Scientist: The target is cytochrome b562 from Oceanospirillum: MNAMGLKKSLFAVSLASALLLGATDVRAAQCGETKLSEQMGEMKDHLKAYKDAAKSEDWAIMAENRAALQELASSAKKELPFKAQSEPKAAQEKMQSNYQKGMTHLEELLDNLETAENSKDADKVMALMQEIGKHTKKGHRAFKQKCDDE

The starting minibinder is: MDFDFNKPLTPEQEAVLKDVMEDLFYGGFWNEALVYSLMKKHDLDEETVNRLFDLADERFDKYGLPQ

This is the structural model for those sequences.
């Protein structure tokens, strides 16, 4: 009888509204989808490529990936961590300061890595990679955020 | 997948731990959604992911970075 019943059965309202509007709220777009999150994914790729190159002592490929890591760390240092965004202003500033100190330490480790590369000191490279991994874990634990919206 | 941390891990559980270790130790300095993404990826509760982090720390302390 009624094509209106098909529209009134709310297929457009219930399904379309959920599909069109539910994904636009600020919480879904922020958690895990920030510029900082993308930069960290790129860092992961470069760290893995660096590790693989180090196994074969490919110093040129190592230097390429380390330089990319230095650039990413410098850029990421300017970002506000997602965890801080939900905090009062004073807490944001403290968290950002601690975050920036952590990123500065990563930059120092990468600079030390460059020095070891220049000396072709494979043992020191591996020791520094262990320190970077330890530092990475601290960062993930210190700044982790539960994404309730997923 | 159920974990019994009082027993040796099965090969499938070892693959999950390896994936956890890669994200934890190679994921850059900061990944704010790491725990939640691992819960979803492996169909685990948060307690199990945190226990895997503790095991990953023990493995790192003993063996270093994952291969």
């Amino acid at each position: 009888m009624n094509a209106m019943g098909l529209k009134k059965s709310l297929f457009a309202v219930s399904l379309a509204s959920a599909l069109l509007l539910g994904a636009t709220d600020v919480r879904a777009a922020q958690c895990g989808e920030t510029k900082l999150s993308e930069q960290m994914g790129e860092m992961k790729d470069h760290l893995k490529a660096y590790k693989d190159a180090a196994k074969s002592e490919d110093w040129a490929i190592m230097a390429e990936n380390r330089a990319a890591l230095q650039e990413l760390a410098s850029s990421a240092k300017k970002e506000l961590p997602f965890k801080a965004q939900s905090e009062p202003k004073a807490a944001q500033e403290k968290m950002q300061s601690n975050y920036q100190k952590g990123m500065t330490h990563l930059e120092e480790l990468l600079d030390n890595l460059e020095t070891a590369e220049n000396s072709k000191d494979a043992d020191k490279v591996m020791a520094l990679m262990q320190e970077i991994g330890k530092h990475t874990k601290k960062g993930h634990r210190a700044f982790k955020q539960k994404c309730d919206d997923e | 997948m159920d974990f019994d941390f009082n027993k040796p891990l099965t090969p499938e559980q070892e693959a999950v731990l390896k994936d956890v270790m890669e994200d934890l130790f190679y994921g850059g300095f900061w990944n704010e959604a790491l725990v939640y993404s691992l819960m979803k990826k492996h169909d685990l509760d948060e307690e199990t992911v945190n226990r895997l982090f503790d095991l990953a720390d023990e493995r790192f302390d003993k063996y270093g970075l994952p291969q």

Colleague: Every structure and change in binding here is a computed prediction, with nothing measured in the lab.

Scientist: Does changing the binder's alanine 33 to glycine lose or gain affinity?

Colleague: Neither, by the prediction, so the starting design remains our template. Ala33 sits in a loop against the target's Gly32, which glycine only grazes. The methyl group seems to contribute little.

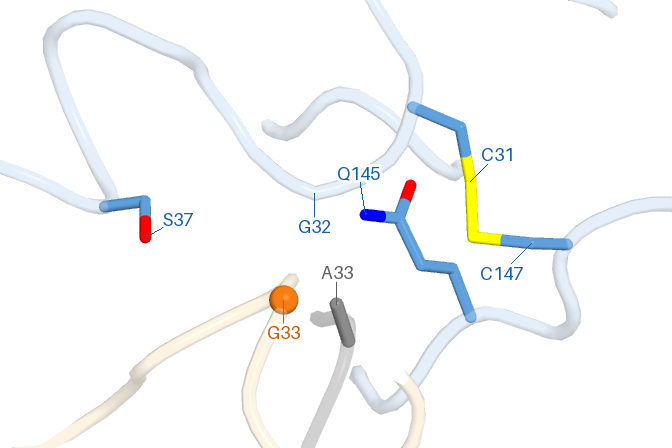
Alanine 33 to glycine near the target's Gly32, Ser37 and Gln145, with the old side chain gray, the new one orange and target residues blue. Here and below, any dashes link polar atoms that lie close in one sampled model; the description keeps to bonds found in a majority of the models.

Scientist: Where does phenylalanine 25 to lysine land relative to the template?

Colleague: Below it in predicted affinity. In the first helix, Phe25 rests on the target's Gly133 and Lys137. The mutant has no reliable pose, but replacing a ring with a positive charge beside a lysine is plausibly unfavorable.

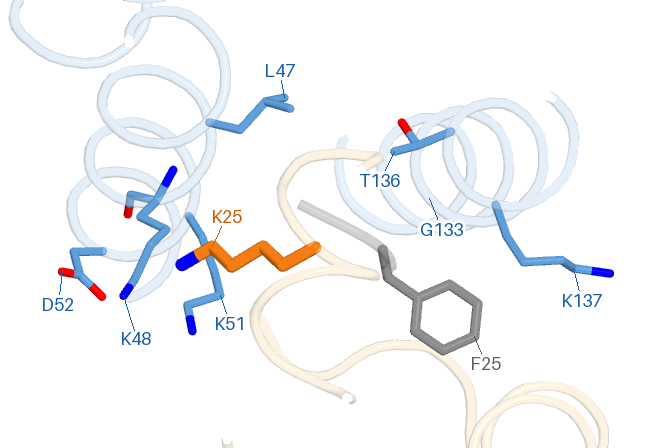
Phenylalanine 25 to lysine, overlaid on the template's pose, near the target's Gly133 and Lys137.

Scientist: With phenylalanine 29 to tyrosine, tryptophan 30 to phenylalanine and phenylalanine 53 to tryptophan, is binding more or less avid?

Colleague: More avid, as modelled, and this becomes the template. In the loop, Tyr29 keeps the old ring's place among the target's Tyr99, Met103, His135 and Phe143, though a backbone hydrogen bond to His140 goes. The smaller Phe30 retains the target's Leu36, Pro81, Tyr99 and Phe143 and adds Gly139 and His140. In the third helix, Phe53 hardly reached the target's Arg141, whereas Trp53 lies against His140, Arg141 and Lys144. Broad rings suit such long, positive side chains, but any of these mutations could be responsible.

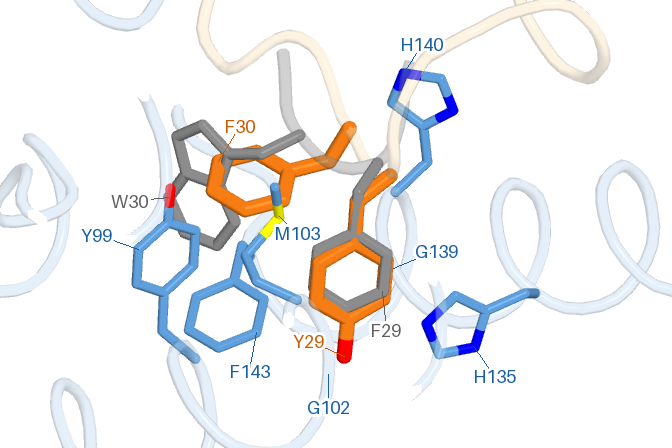
Phenylalanine 29 to tyrosine and tryptophan 30 to phenylalanine, with the target's Tyr99, Met103, His140 and Phe143.

Scientist: Is asparagine 31 to leucine, together with alanine 33 to glycine, enhancing, neutral or detrimental?

Colleague: Enhancing, in the prediction, so both join the template. Leu31 preserves the loop's backbone hydrogen bond to the target's His140 and adds nonpolar contact with Met40 and His140. Gly33 makes only glancing contacts. Since glycine alone was neutral, leucine is the likelier cause, although that comparison used an earlier template.

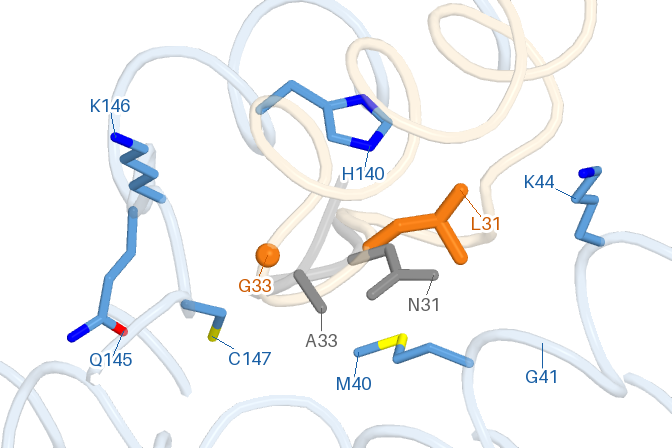
Asparagine 31 to leucine and alanine 33 to glycine, with the target's Met40, His140 and Gln145.

Scientist: Do leucine 31 to tryptophan, glutamate 32 to lysine and leucine 34 to isoleucine together lose or gain affinity?

Colleague: They are predicted to lose a great deal, and no pose is trustworthy. The template's Glu32 hydrogen-bonds to the target's Thr34, Ser37 and the backbone of Phe82, while the binder's Leu31 and Leu34 both touch His140. Reversing the charge or crowding the loop could disrupt this, but the effects can't be separated.

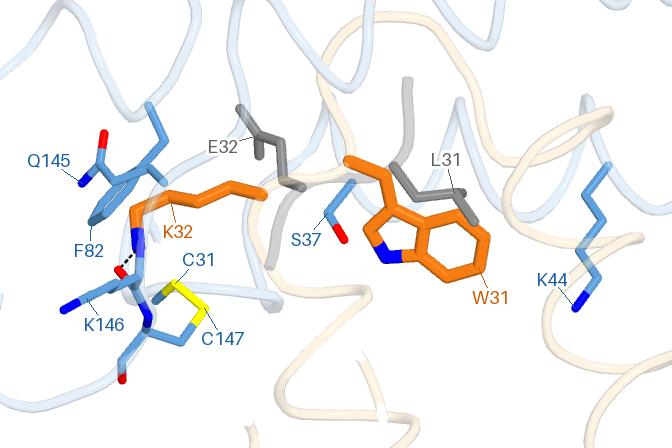
Glutamate 32 to lysine and leucine 31 to tryptophan, with the target's Ser37, Lys44 and Phe82.

Scientist: Where does leucine 24 to threonine land?

Colleague: Far below the template in computed affinity. In the first helix, Leu24 lies against the target's His140 and bonds to it through the backbone. Threonine keeps the bond, but its side chain meets the target's Lys137 instead. It may be too short and polar to cover the histidine.

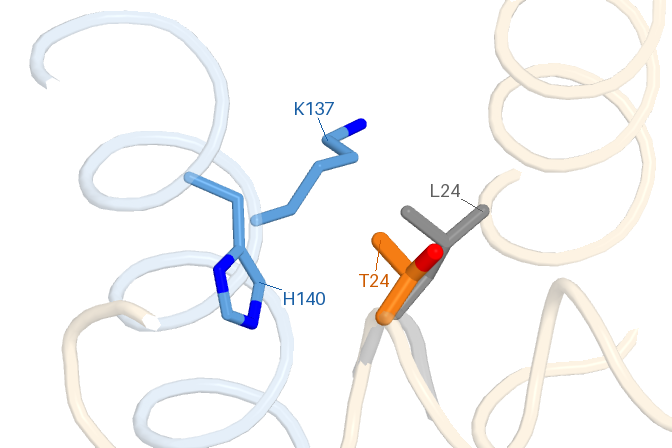
Leucine 24 to threonine, with the target's Lys137 and His140.

Scientist: Does the glutamate 22 to serine mutant bind less or more avidly?

Colleague: Much less avidly, the prediction says. Glu22, also in the first helix, forms a salt bridge with the target's Lys51. Serine offers only a hydrogen bond to the target's Lys48, suggesting that these lysines want a negative partner.

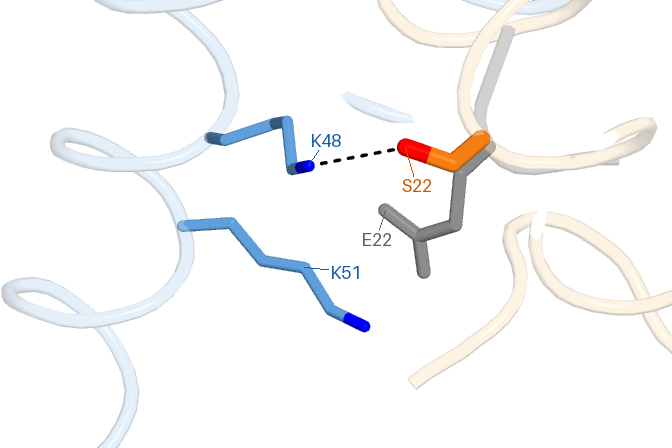
Glutamate 22 to serine, with the target's Lys48 and Lys51.

Scientist: How would you classify leucine 31 to phenylalanine with glutamate 32 to leucine?

Colleague: As strongly detrimental to predicted binding. Phe31 keeps the old contacts and adds the target's Ser37. Leu32 touches the target's Pro81 and Phe82, but its side chain cannot make glutamate's hydrogen bonds. Their loss is a plausible cause, though the bulkier ring may share the blame.

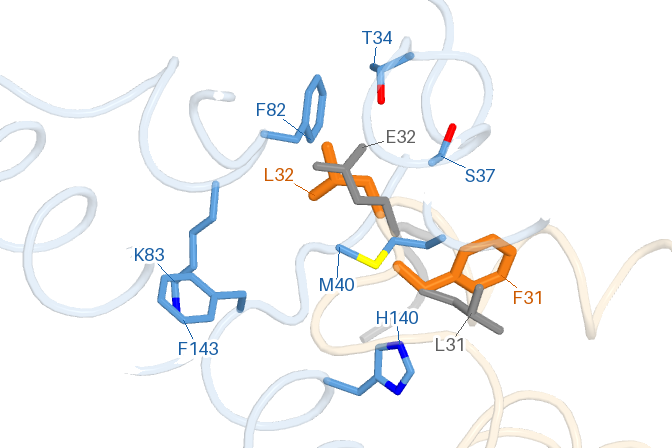
Glutamate 32 to leucine and leucine 31 to phenylalanine, with the target's Thr34, Ser37, Met40 and Phe82.

Scientist: Is affinity lost or gained with glutamate 22 to aspartate and leucine 34 to isoleucine?

Colleague: Gained, by the prediction, and the template takes both. The shorter Asp22 keeps the negative charge and moves its salt bridge from the target's Lys51 to Lys48. In the second helix, Ile34 touches the target's His140 as leucine did. This mutant alone can't tell us which mutation helps.

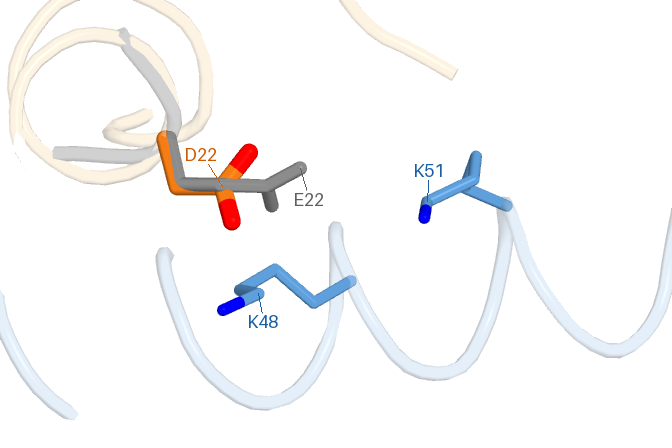
Glutamate 22 to aspartate, with the target's Lys48 and Lys51.

Scientist: Where does tryptophan 53 to histidine, with phenylalanine 60 to glutamine, land?

Colleague: Far below the template, as computed, with no dependable pose. Trp53 covers the target's His140, Arg141 and Lys144, and Phe60 covers Gly133, Lys134 and Lys137. Smaller, more polar replacements presumably leave the third helix less surface to lay against that stretch.

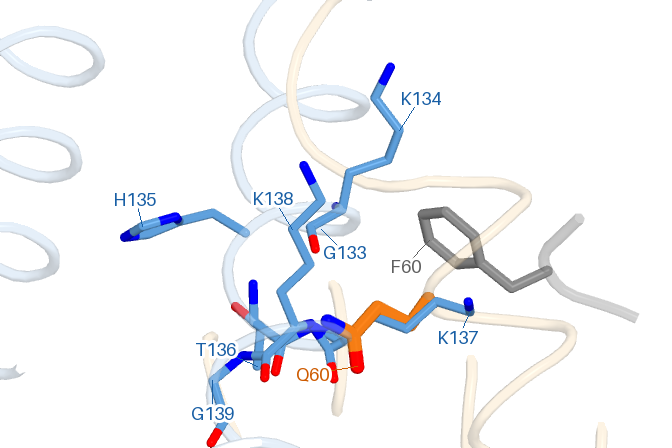
Phenylalanine 60 to glutamine, overlaid on the template's pose, near the target's Gly133, Lys134 and Lys137.

Scientist: With tyrosine 29 to phenylalanine, leucine 31 to asparagine and tryptophan 53 to phenylalanine, is binding less or more avid?

Colleague: Much less avid, as predicted. All three restore starting residues. Phe29 keeps tyrosine's neighbors. Asn31 trades contact with the target's Met40 and Lys44 for a hydrogen bond to Ser37, and Phe53 retains Lys144 but loses His140 and Arg141. Reduced packing at those two binder positions is the visible explanation, though neither is isolated.

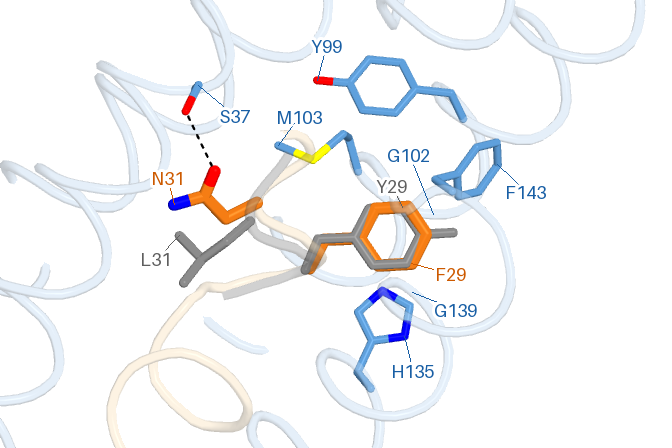
Tyrosine 29 to phenylalanine and leucine 31 to asparagine, with the target's Ser37, Tyr99 and Phe143.

Scientist: Is isoleucine 34 to leucine enhancing, neutral or detrimental?

Colleague: Enhancing, in the prediction, making this the template. Both residues touch the target's His140, so the direct contact doesn't explain it. Nearby, the binder's Tyr29 picks up the target's Met40, and Phe30 exchanges Met40 for Leu36. With leucine restored, only Asp22 distinguishes this design from the template that preceded the aspartate, so that earlier gain appears to belong to Asp22.

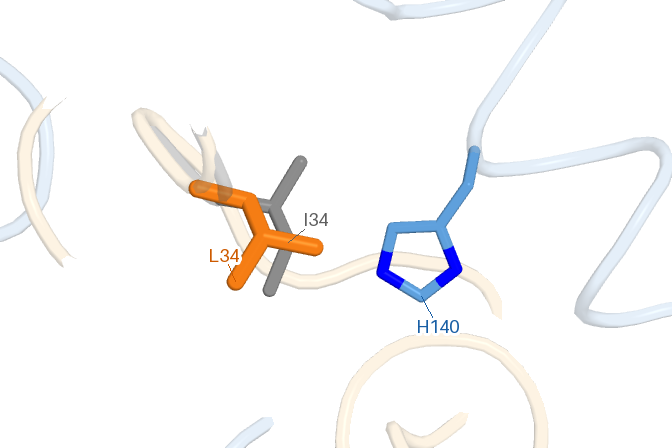
Isoleucine 34 to leucine, with the target's His140.

Scientist: Does leucine 24 to histidine lose or gain affinity?

Colleague: It loses heavily in the prediction. His24 keeps both the packing and the backbone bond with the target's His140 and adds Lys137, so these contacts don't account for the drop. Taken with threonine, it suggests a preference for leucine's shape and nonpolar character.

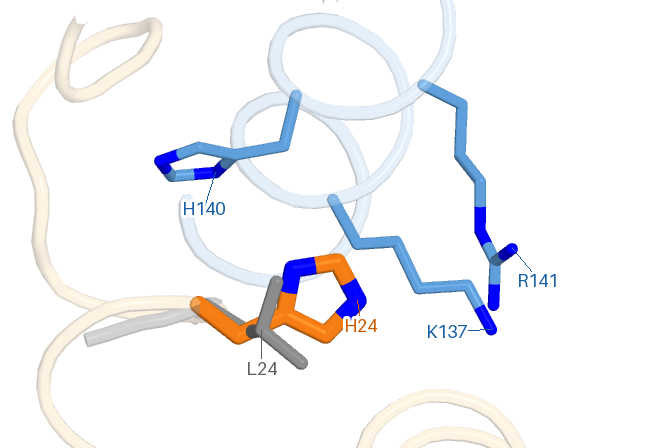
Leucine 24 to histidine, with the target's Lys137, His140 and Arg141.

Scientist: Where does phenylalanine 30 to tryptophan land?

Colleague: Far below the template in modelled affinity. Tryptophan gains a hydrogen bond to the backbone of the target's Phe143 but loses Leu36, Tyr99 and Gly139. The binder's Tyr29 also loses the target's Met40. The larger ring seems to fit this version of the loop less well.

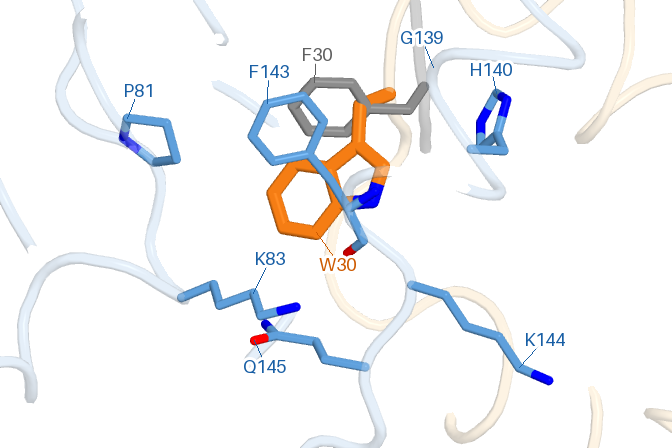
Phenylalanine 30 to tryptophan, with the target's Pro81, His140 and Phe143.

Scientist: Does aspartate 23 to serine, with leucine 31 to histidine, bind less or more avidly?

Colleague: Much less avidly, by the prediction. The first helix's salt bridge from Asp23 to the target's Lys44 becomes a hydrogen bond. His31 leaves the target's Met40 for Ser37 and His140. Either the lost charge pair or the lost nonpolar contact could matter.

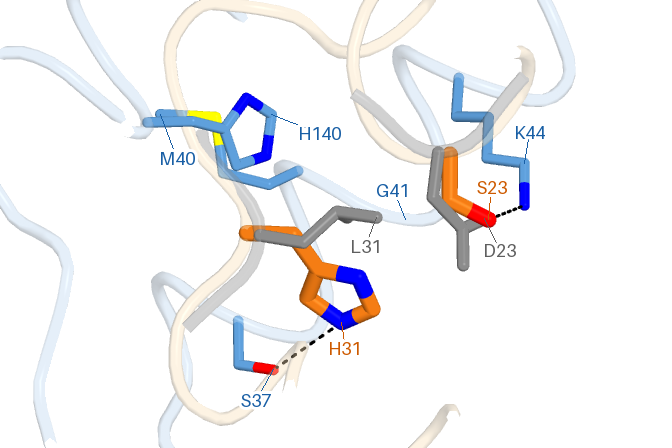
Leucine 31 to histidine and aspartate 23 to serine, with the target's Ser37, Met40, Lys44 and His140.

Scientist: How would you classify aspartate 23 to methionine with aspartate 57 to asparagine?

Colleague: As detrimental to predicted affinity. Met23 only brushes the target's Lys44. In the third helix, Asn57 still touches the target's Lys137 but loses the salt bridge to Arg141, as does the binder's Asp54. Removing acids opposite a positive surface probably costs attraction, though each one's share is unclear.

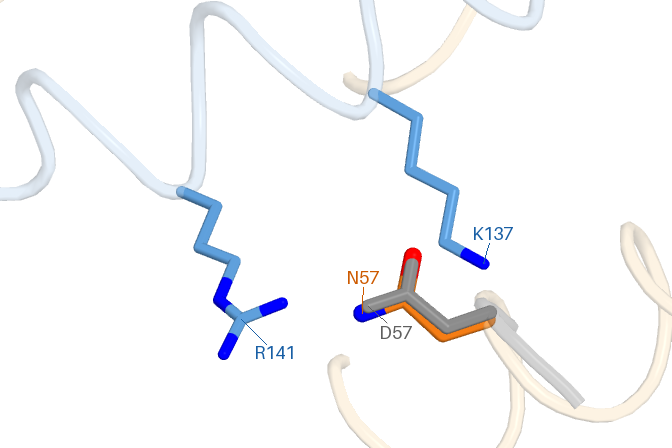
Aspartate 57 to asparagine, with the target's Lys137 and Arg141.

Scientist: Do leucine 24 to glutamine, phenylalanine 30 to leucine and glutamate 32 to glutamine lose or gain affinity?

Colleague: They are expected to lose a lot, and the pose is uncertain. Together they replace the leucine on the target's His140, the ring beside its Tyr99 and Phe143, and the charge near its Thr34 and Ser37. No single mutation can be blamed.

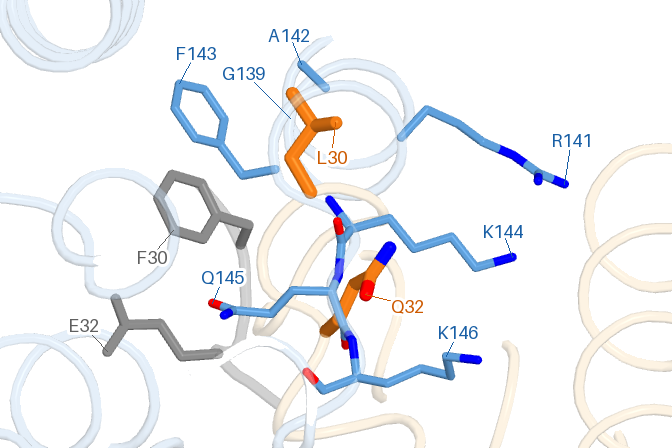
Phenylalanine 30 to leucine and glutamate 32 to glutamine, overlaid on the template's pose, near the target's Gly139, Phe143 and Gln145.

Scientist: Which design is best overall?

Colleague: The template carrying Asp22, Tyr29, Phe30, Leu31, Gly33 and Trp53, with Leu34 restored. It is predicted to bind far better than the start, with a confidently modelled interface: MDFDFNKPLTPEQEAVLKDVMDDLFYGGYFLEGLVYSLMKKHDLDEETVNRLWDLADERFDKYGLPQ

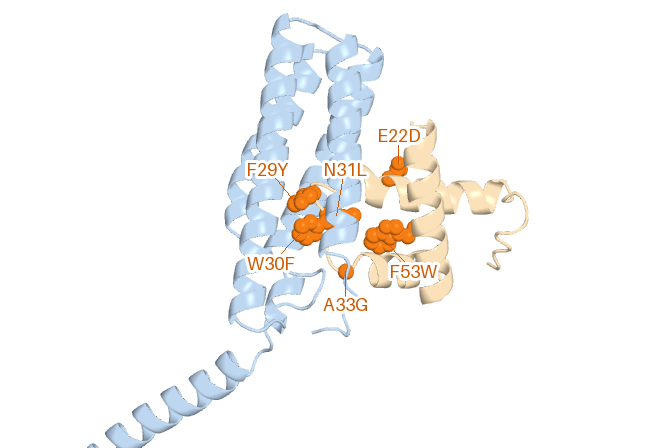
The final complex, with the target pale blue, the binder pale orange and side chains that differ from the start as orange spheres.

Scientist: What does this target want from a binder?

Colleague: The predictions favor an aromatic loop, with the binder's Tyr29 and Phe30 against the target's Tyr99 and Phe143. They favor leucines at binder positions 24 and 34 on the target's His140, and at 31 on its Met40. Binder rings at 25, 53 and 60 cover the target's surface from Gly133 to Lys144.

Around this core, they favor acids: the binder's Asp22, Asp23 and Asp57 facing the target's Lys48, Lys44 and Arg141, and Glu32 hydrogen-bonding to its Thr34 and Ser37. Binder position 33 accepts alanine or glycine.

The clearest things to avoid are polar residues at 24, lysine at 25, losing the charge at 22, tryptophan at 30 in the final loop and, less severely, isoleucine at 34. The preferences at 23, 29, 31, 32, 53, 57 and 60 are less certain, because those positions only changed alongside others.